Substitutions in a nanobody designed against a YbjN domain-containing protein

The target is a YbjN domain-containing protein from Paracoccaceae, possibly a single domain of it.

Target sequence: MPAGHTAAETLDAGDPGVVAAVMQGNGYRAELAYEADGQAYIGSATQGLNFEVDFYFCTGGRDCKLMAFLASFTLDEDVPVAMADTWNQEHIFGRAFLGQEPDRIYIDHVVLTEGGLTRENLAYVLSSWNNVIVEFADAIGYR

Starting nanobody, numbered sequentially rather than by an antibody scheme: QVQLVESGGGLVQPGRSLRLSCAASGYTLIFAVWAWYRQAPGKQRELVASIFLDLLTSYADSVKGRFTISRDNGKNTVYLQMNSLKPEDTAVYYCNVNGRRYWGQGTQVTVSS

This is the structural model for those sequences.
Amino acid sequence: MPAGHTAAETLDAGDPGVVAAVMQGNGYRAELAYEADGQAYIGSATQGLNFEVDFYFCTGGRDCKLMAFLASFTLDEDVPVAMADTWNQEHIFGRAFLGQEPDRIYIDHVVLTEGGLTRENLAYVLSSWNNVIVEFADAIGYR
Amino acid sequence: QVQLVESGGGLVQPGRSLRLSCAASGYTLIFAVWAWYRQAPGKQRELVASIFLDLLTSYADSVKGRFTISRDNGKNTVYLQMNSLKPEDTAVYYCNVNGRRYWGQGTQVTVSS
């Protein structure tokens, strides 16, 4: 670029190490790990709630094209089907869903990383996620 | 509650083709990462192919050019077309959604003369 021109810098958000570093810089514990099959994920927590960031469509554990924030909660009894539906109708961030276990409910948020993200955009995603999983935990009666 | 059912496995000779199917029930999984994994006896489970919408696909190097993953939103189903099969492809093939969250029971594929 010519001197004196500045374009917004994009992060290599397809590199889990870069994402972990941004999370750490925003005050989150961010422990990058890999499954036996090479799938990268970051273990984290906010306000006593554990969550992870899973990476998909990677090459050699990097150049990932999609990441998903995910938290799960085990309740004292089976999760009513209406619980996830009610949350989803009332919120635009954080998708609630049930799993294969009847007493477990999940919330996730998917971010496409192909094309890159700015550091500021990722920080807003992190802040929104932090607020949403706390609200979700309260809404489902967890804690 | 999500259940995943694989089908289409079998015994075939090298060079032949099979098409695996994975049908989901309980929820419509449009915005999900679908994957096929395989596990041969005594080996680690390995990612074979994955798909997100009509936007992203990936394949293990060992199957590129031979296997094709595809999806049918109307049937809540994902497919693995396996061409030019080799004895090394012998494994139990598992359908998976969203990484470690939802697993099927597996379907056996055996490639031998």
């Amino acid at each position: 670029m010519p001197a004196g021109h500045t374009a917004a810098e994009t992060l290599d958000a397809g590199d889990p190490g870069v994402v972990a570093a941004v999370m750490q810089g925003n005050g989150y514990r961010a422990e990058l790990a890999y499954e036996a099959d090479g799938q990268a994920y970051i273990g984290s927590a906010t306000q006593g709630l554990n969550f992870e960031v899973d990476f998909y469509f990677c090459t050699g554990g990097r150049d990932c094209k999609l990441m998903a924030f995910l938290a799960s909660f085990t309740l004292d009894e089976d999760v009513p089907v209406a619980m996830a539906d009610t949350w989803n109708q009332e919120h635009i961030f954080g998708r609630a869903f049930l799993g294969q276990e009847p007493d477990r409910i999940y919330i996730d948020h998917v971010v496409l990383t192909e094309g890159g993200l700015t550091r500021e955009n990722l920080a807003y995603v992190l802040s929104s996620w932090n607020n949403v999983i706390v609200e979700f935990a309260d809404a489902i009666g967890y804690r | 509650q999500v259940q995943l059912v694989e089908s289409g496995g079998g015994l075939v000779q090298p060079g032949r083709s099979l098409r695996l199917s994975c049908a989901a029930s309980g929820y419509t999984l449009i915005f999900a990462v679908w994957a096929w994994y395989r596990q041969a006896p005594g080996k680690q489970r390995e990612l074979v192919a994955s798909i997100f919408l009509d936007l992203l696909t990936s394949y293990a190097d060992s199957v590129k050019g031979r296997f094709t993953i595809s999806r049918d939103n109307g049937k809540n189903t994902v497919y693995l077309q396996m061409n030019s099969l080799k004895p090394e492809d012998t494994a139990v093939y598992y359908c998976n959604v969203n990484g470690r969250r939802y697993w099927g029971q597996g379907t056996q594929v055996t490639v031998s003369s």

All structures and outcomes here are computed predictions, not laboratory measurements.

Round 1 pairs p.Leu56Phe/p.Asn98Trp. In CDR2, Leu56 rests on target Phe57, Lys65 and Leu66; in CDR3, Asn98 only grazes the target. For this variant, predicted affinity rises relative to the starting design, and it becomes the template. Phe56 exchanges target Leu66 for Glu114, while Trp98 packs against target Tyr56, Leu66 and Val110 and hydrogen-bonds to Tyr56. Greater nonpolar burial may help, though neither substitution is tested alone.

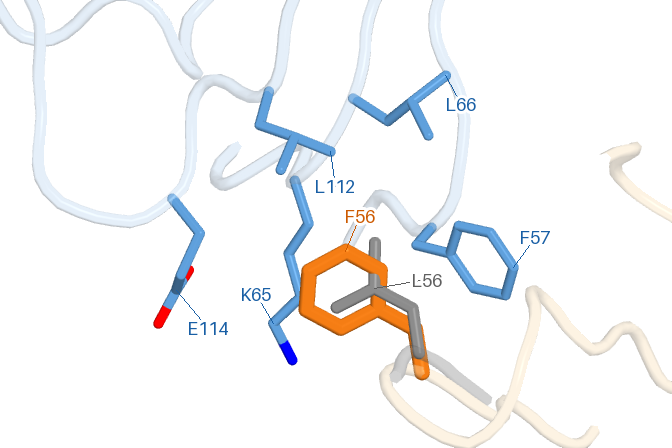
The p.Leu56Phe site near target Phe57, Lys65, Leu66 and Glu114, with the old side chain gray, the new one orange and target residues blue. These views use one predicted model apiece and draw its polar contacts as dashes; a bond that most other predictions lack is treated as absent in the text.

Round 2 introduces p.Gly99Arg in CDR3, where glycine scarcely meets target Gln39 and Tyr56. The modelled consequence is improved binding, and the substitution joins the template. Arg99 forms a salt bridge with target Asp54, packs against Tyr56, and hydrogen-bonds to Gln39 and the backbones of Ala40 and Phe55. A long, positive side chain appears to suit this acidic, polar site.

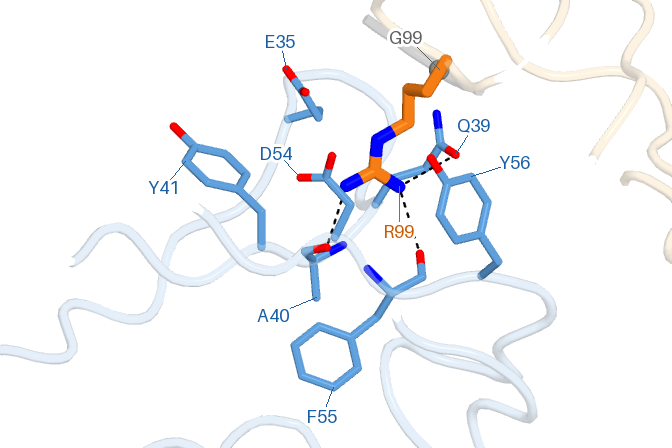
The p.Gly99Arg site with target Gln39, Ala40, Asp54, Phe55 and Tyr56.

Round 3 combines p.Phe56Lys/p.Arg100Lys. Phe56 lies against target Phe57, Lys65 and Glu114, and CDR3 Arg100 makes salt bridges with target Glu35, Glu52 and Asp54. Bearing both lysines, the binder is predicted to bind far less strongly, and the template stands. No reliable pose emerges. Lys56 might repel target Lys65, or Lys100 might bridge the acids less well than arginine.

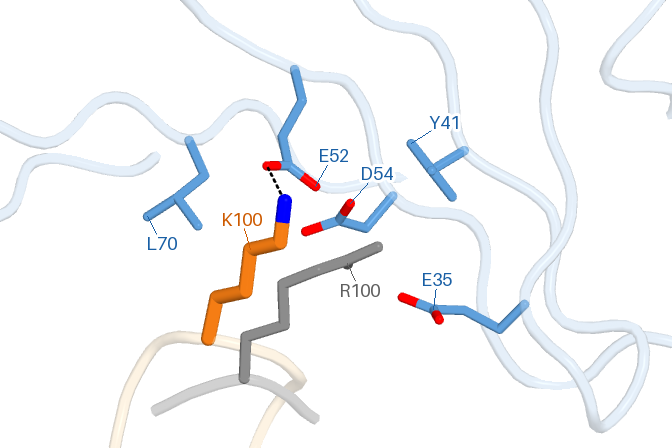
The p.Arg100Lys site with target Glu35, Glu52 and Asp54.

Round 4 applies p.Phe56Asp alone, removing the ring beside target Phe57, Lys65 and Glu114. Predicted affinity falls relative to the template, which is kept. Asp56 gains a salt bridge with target Lys65 but loses Glu114, and binder Arg99 and Tyr102 each give up a hydrogen bond. An exposed charge pair apparently cannot replace aromatic packing.

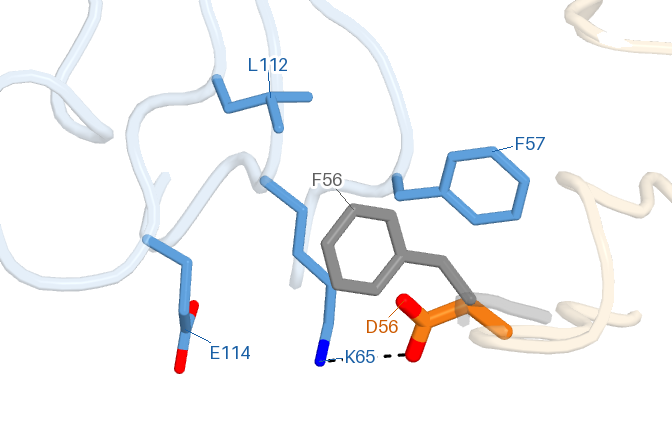
The p.Phe56Asp site with target Phe57, Lys65 and Glu114.

Round 5 tests p.Thr57Arg in CDR2, where threonine just brushes target Phe57. In the model, binding holds about level, and the template is unchanged. Arg57 makes equally little contact, suggesting a peripheral position, although binder Val33 now meets target Leu66.

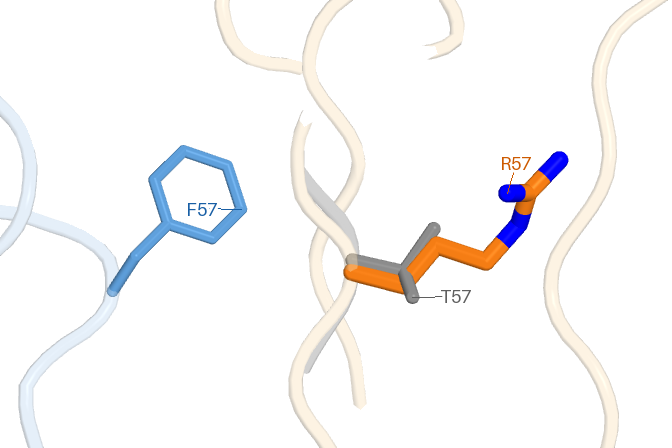
The p.Thr57Arg site beside target Phe57.

Round 6 makes p.Arg99Tyr, replacing the arginine that bonds to target Gln39, Ala40, Asp54 and Phe55. Bearing tyrosine, the binder is expected to bind less strongly, so arginine stays. Tyr99 lies instead against target Ala68, Leu70 and Phe97, with hydrogen bonds to Asp108 and Tyr56, while binder Trp98 loses its packing on target Tyr56. The new contacts evidently fail to repay the lost polar network.

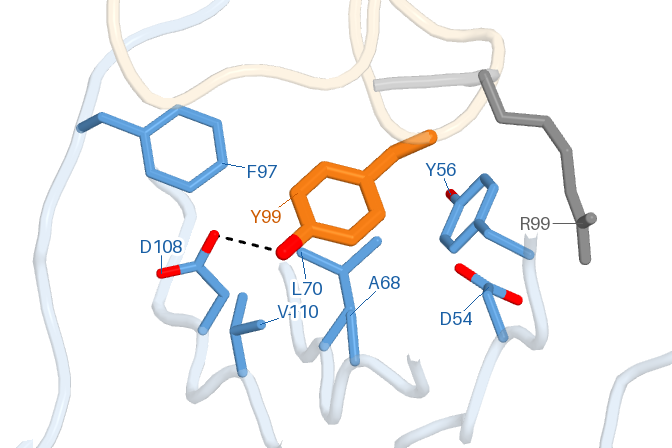
The p.Arg99Tyr site with target Asp54, Tyr56, Leu70, Phe97 and Asp108.

Round 7 pairs p.Ile51Val/p.Arg99Gln. CDR2 Ile51 hardly reaches target Phe57, whereas Arg99 engages the site around target Asp54. For this variant, computed affinity falls, and the template remains. Val51 is similarly marginal. Gln99 retains target Gln39 and Tyr56 but lacks the salt bridge and backbone hydrogen bonds, the likelier cause given round 6.

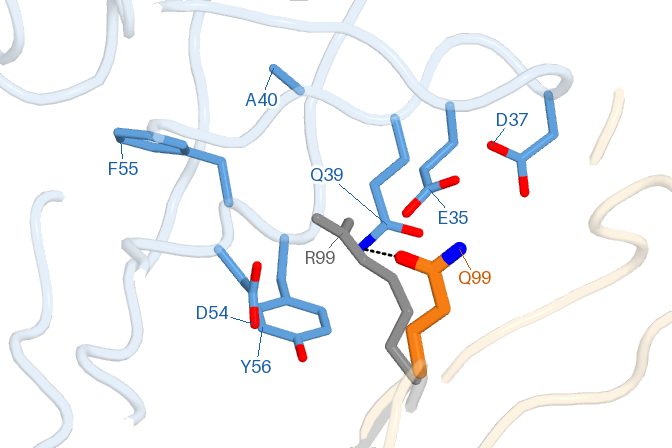
The p.Arg99Gln site with target Gln39, Ala40, Asp54, Phe55 and Tyr56.

Round 8 combines p.Ile51Ala/p.Phe56Glu/p.Arg101Phe. Ile51 skims target Phe57, and Phe56 packs on Phe57, Lys65 and Glu114. CDR3 Arg101 contacts target Leu70 and Phe97 and pairs with Asp108, close to the like-charged Arg95. Modelled binding worsens, and none is retained. Ala51 stays marginal, Glu56 loses target Glu114, and Phe101 adds target Tyr106 but forfeits the salt bridge. Either loss could contribute.

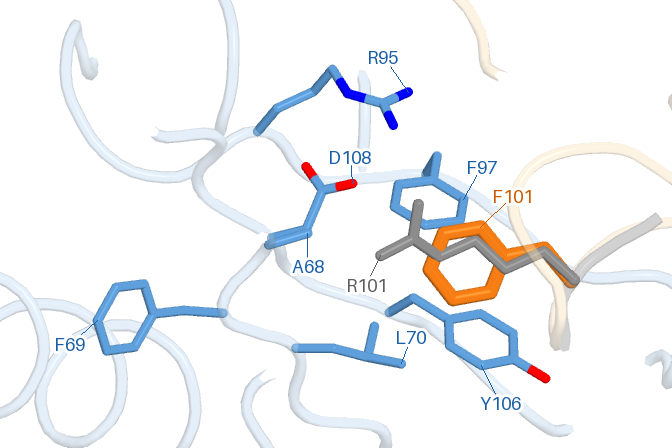
The p.Arg101Phe site with target Leu70, Arg95, Phe97, Tyr106 and Asp108.

Round 9 introduces p.Phe56Gly/p.Ser58Arg in CDR2, where Phe56 packs against target Phe57 and Ser58 only grazes it. So substituted, the binder is predicted to bind much less strongly, and the template stands. Arg58 packs on target Phe57 and hydrogen-bonds to the Cys58 backbone, but Gly56 has almost no contact. Loss of the ring and a more flexible loop are plausible causes, though Arg58 may share responsibility.

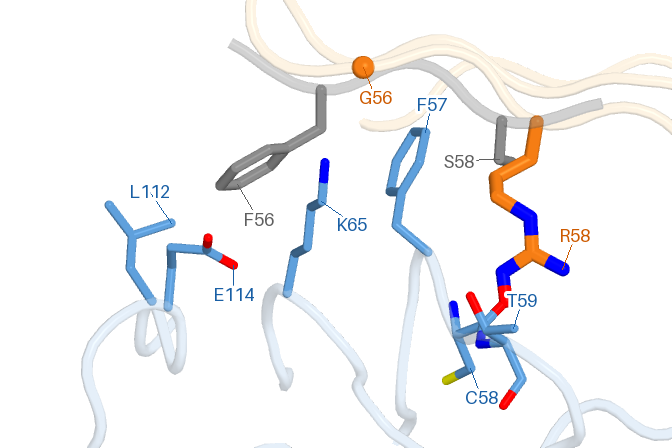
The p.Phe56Gly/p.Ser58Arg sites with target Phe57, Cys58, Lys65 and Glu114.

Round 10 tests p.Val33Lys in CDR1, where valine sits against target Tyr56 and Phe57. Predicted affinity falls sharply, and valine is kept. The model cannot place this variant with confidence; a long, charged side chain probably fits poorly against these rings.

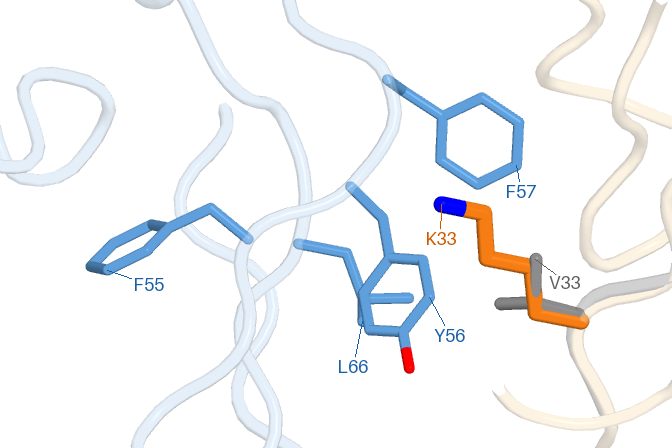
The p.Val33Lys variant laid onto the earlier design's pose, with target Tyr56 and Phe57.

Round 11 makes p.Phe56Ile, again replacing the contact with target Phe57, Lys65 and Glu114. The computed result is weaker binding, so phenylalanine remains. Ile56 keeps the first two partners but misses Glu114. Hydrophobicity alone seems insufficient, and the ring's breadth may matter.

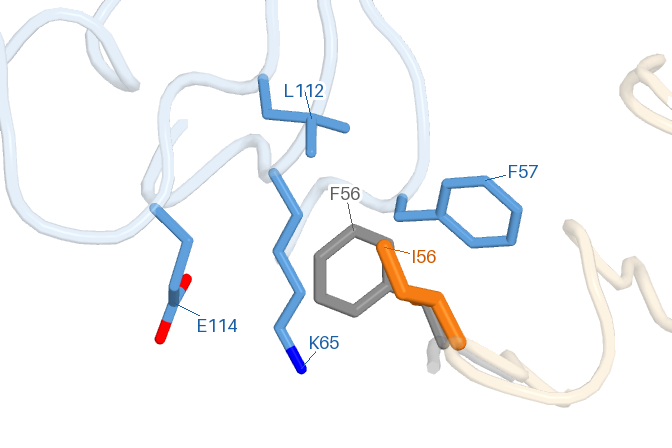
The p.Phe56Ile site with target Phe57, Lys65 and Glu114.

Round 12 pairs p.Phe52Glu/p.Tyr102Asp. CDR2 Phe52 packs on target Phe57 and Leu66, while CDR3 Tyr102 lies along target Phe97, Gly99 and Gln100 and hydrogen-bonds to the Leu98 backbone. Bearing both acids, the binder is expected to bind far less strongly, and neither is kept. No dependable pose is found. Burying Glu52 in a nonpolar patch could be costly, as could adding negative charge against an acidic target.

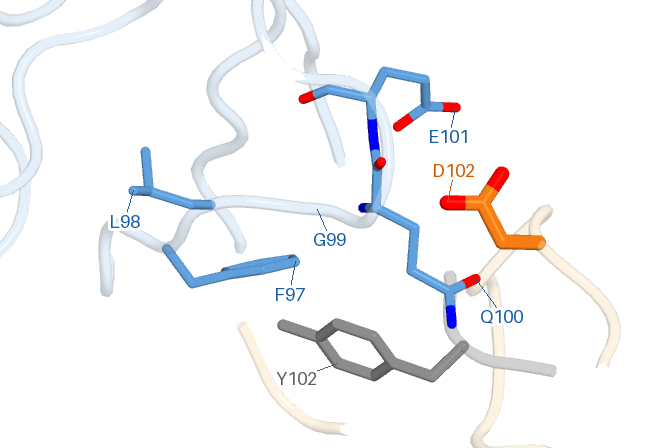
The p.Tyr102Asp variant laid onto the earlier design's pose, with target Phe97, Leu98, Gly99 and Gln100.

Round 13 applies p.Phe52Tyr to the ring touching target Phe57 and Leu66. Predicted affinity stays about level, leaving the template as it is. Tyr52 keeps both contacts, and its hydroxyl appears tolerated without finding a partner.

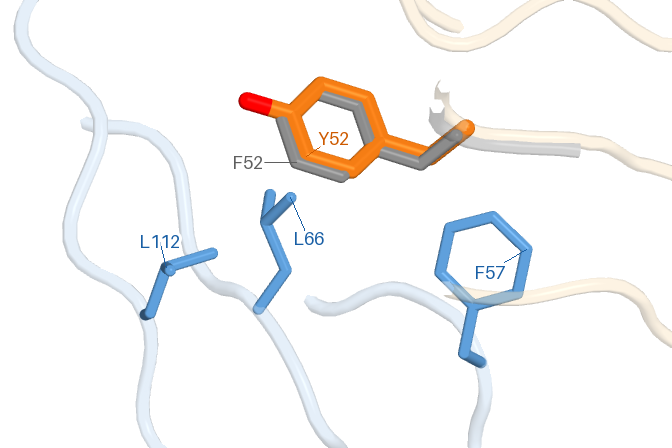
The p.Phe52Tyr site with target Phe57, Leu66 and Leu112.

Round 14 combines p.Leu29Val/p.Trp98Ile/p.Tyr102Asn. CDR1 Leu29 has no stable contact, Trp98 packs on target Tyr56, Leu66 and Val110, and Tyr102 follows the target from Phe97 to Gln100. Modelled binding improves, and this variant becomes the template. Val29 meets target Arg95 and Phe97, Ile98 packs on Phe97 and Tyr106, and Asn102 hydrogen-bonds to Gln100, Glu101 and Tyr106. Binder Gln1 and Val2 also bond to the backbone of target Gln100 and Gly99, respectively. A closer fit around this loop may outweigh Arg99's lost bonds to target Gln39 and Asp54, but no single substitution can be credited.

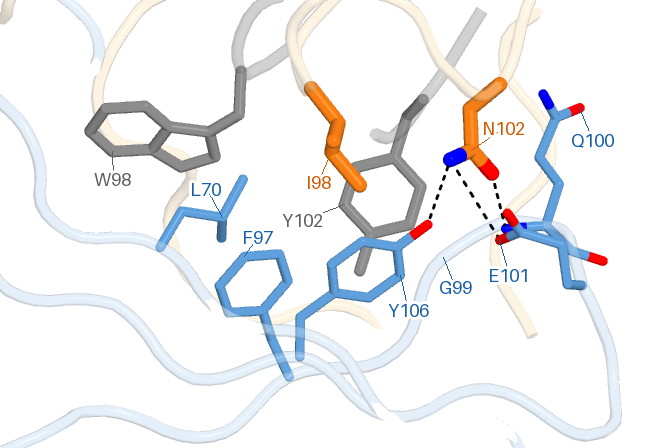
The p.Tyr102Asn/p.Trp98Ile sites, with the old binder laid onto the new pose, near target Phe97, Gln100, Glu101 and Tyr106.

Round 15 introduces p.Ala32Gly/p.Val33Ile in CDR1. Ala32 lightly touches target Arg95 and Val110, and Val33 packs on Tyr56 and Phe57. Bearing this pair, the binder is predicted to bind much less strongly, and the template stands. Gly32 makes no lasting contact, Ile33 adds target Leu66, and the pose shifts. Arg99 regains target Asp54, but binder Gln1 and Val2 lose their hydrogen bonds. Extra bulk at 33 or flexibility at 32 may displace the binder.

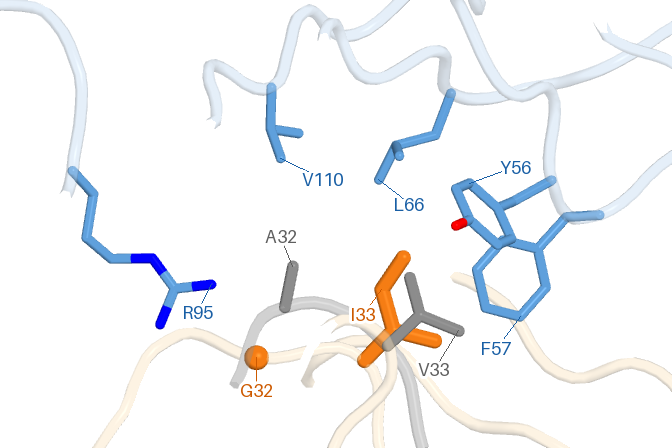
The p.Val33Ile/p.Ala32Gly sites with target Tyr56, Phe57, Leu66, Arg95 and Val110.

The best design is that of round 14, carrying p.Leu29Val/p.Leu56Phe/p.Asn98Ile/p.Gly99Arg/p.Tyr102Asn. It has a confidently modelled interface and is predicted to bind far better than the starting nanobody.

Final sequence: QVQLVESGGGLVQPGRSLRLSCAASGYTVIFAVWAWYRQAPGKQRELVASIFLDLFTSYADSVKGRFTISRDNGKNTVYLQMNSLKPEDTAVYYCNVIRRRNWGQGTQVTVSS

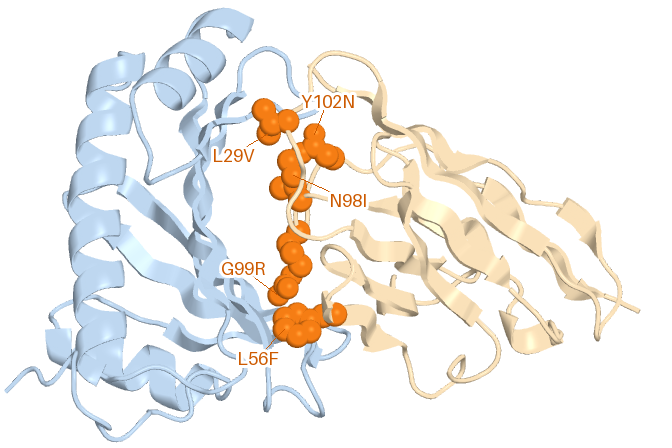
The final complex, with the target pale blue, the binder pale orange and side chains that differ from the start as orange spheres.

The predictions favor a binder that covers three regions. The target's nonpolar patch around Tyr56, Phe57 and Leu66 suits a compact valine at binder position 33, phenylalanine or tyrosine at 52, and phenylalanine at 56. The acidic cluster of target Glu35, Glu52 and Asp54 suits arginines at binder 99 and 100, with the clearest evidence at 99, which also bonds to the target backbone. Around target Phe97, Gln100 and Tyr106, the predictions favor binder Val29, Ile98 and Asn102 as a set, joining modest hydrophobic side chains with neutral hydrogen bonding. They disfavor charge against the nonpolar patch, loss of the ring at 56, neutral replacements at 99, and glycine at 32 together with a larger residue at 33.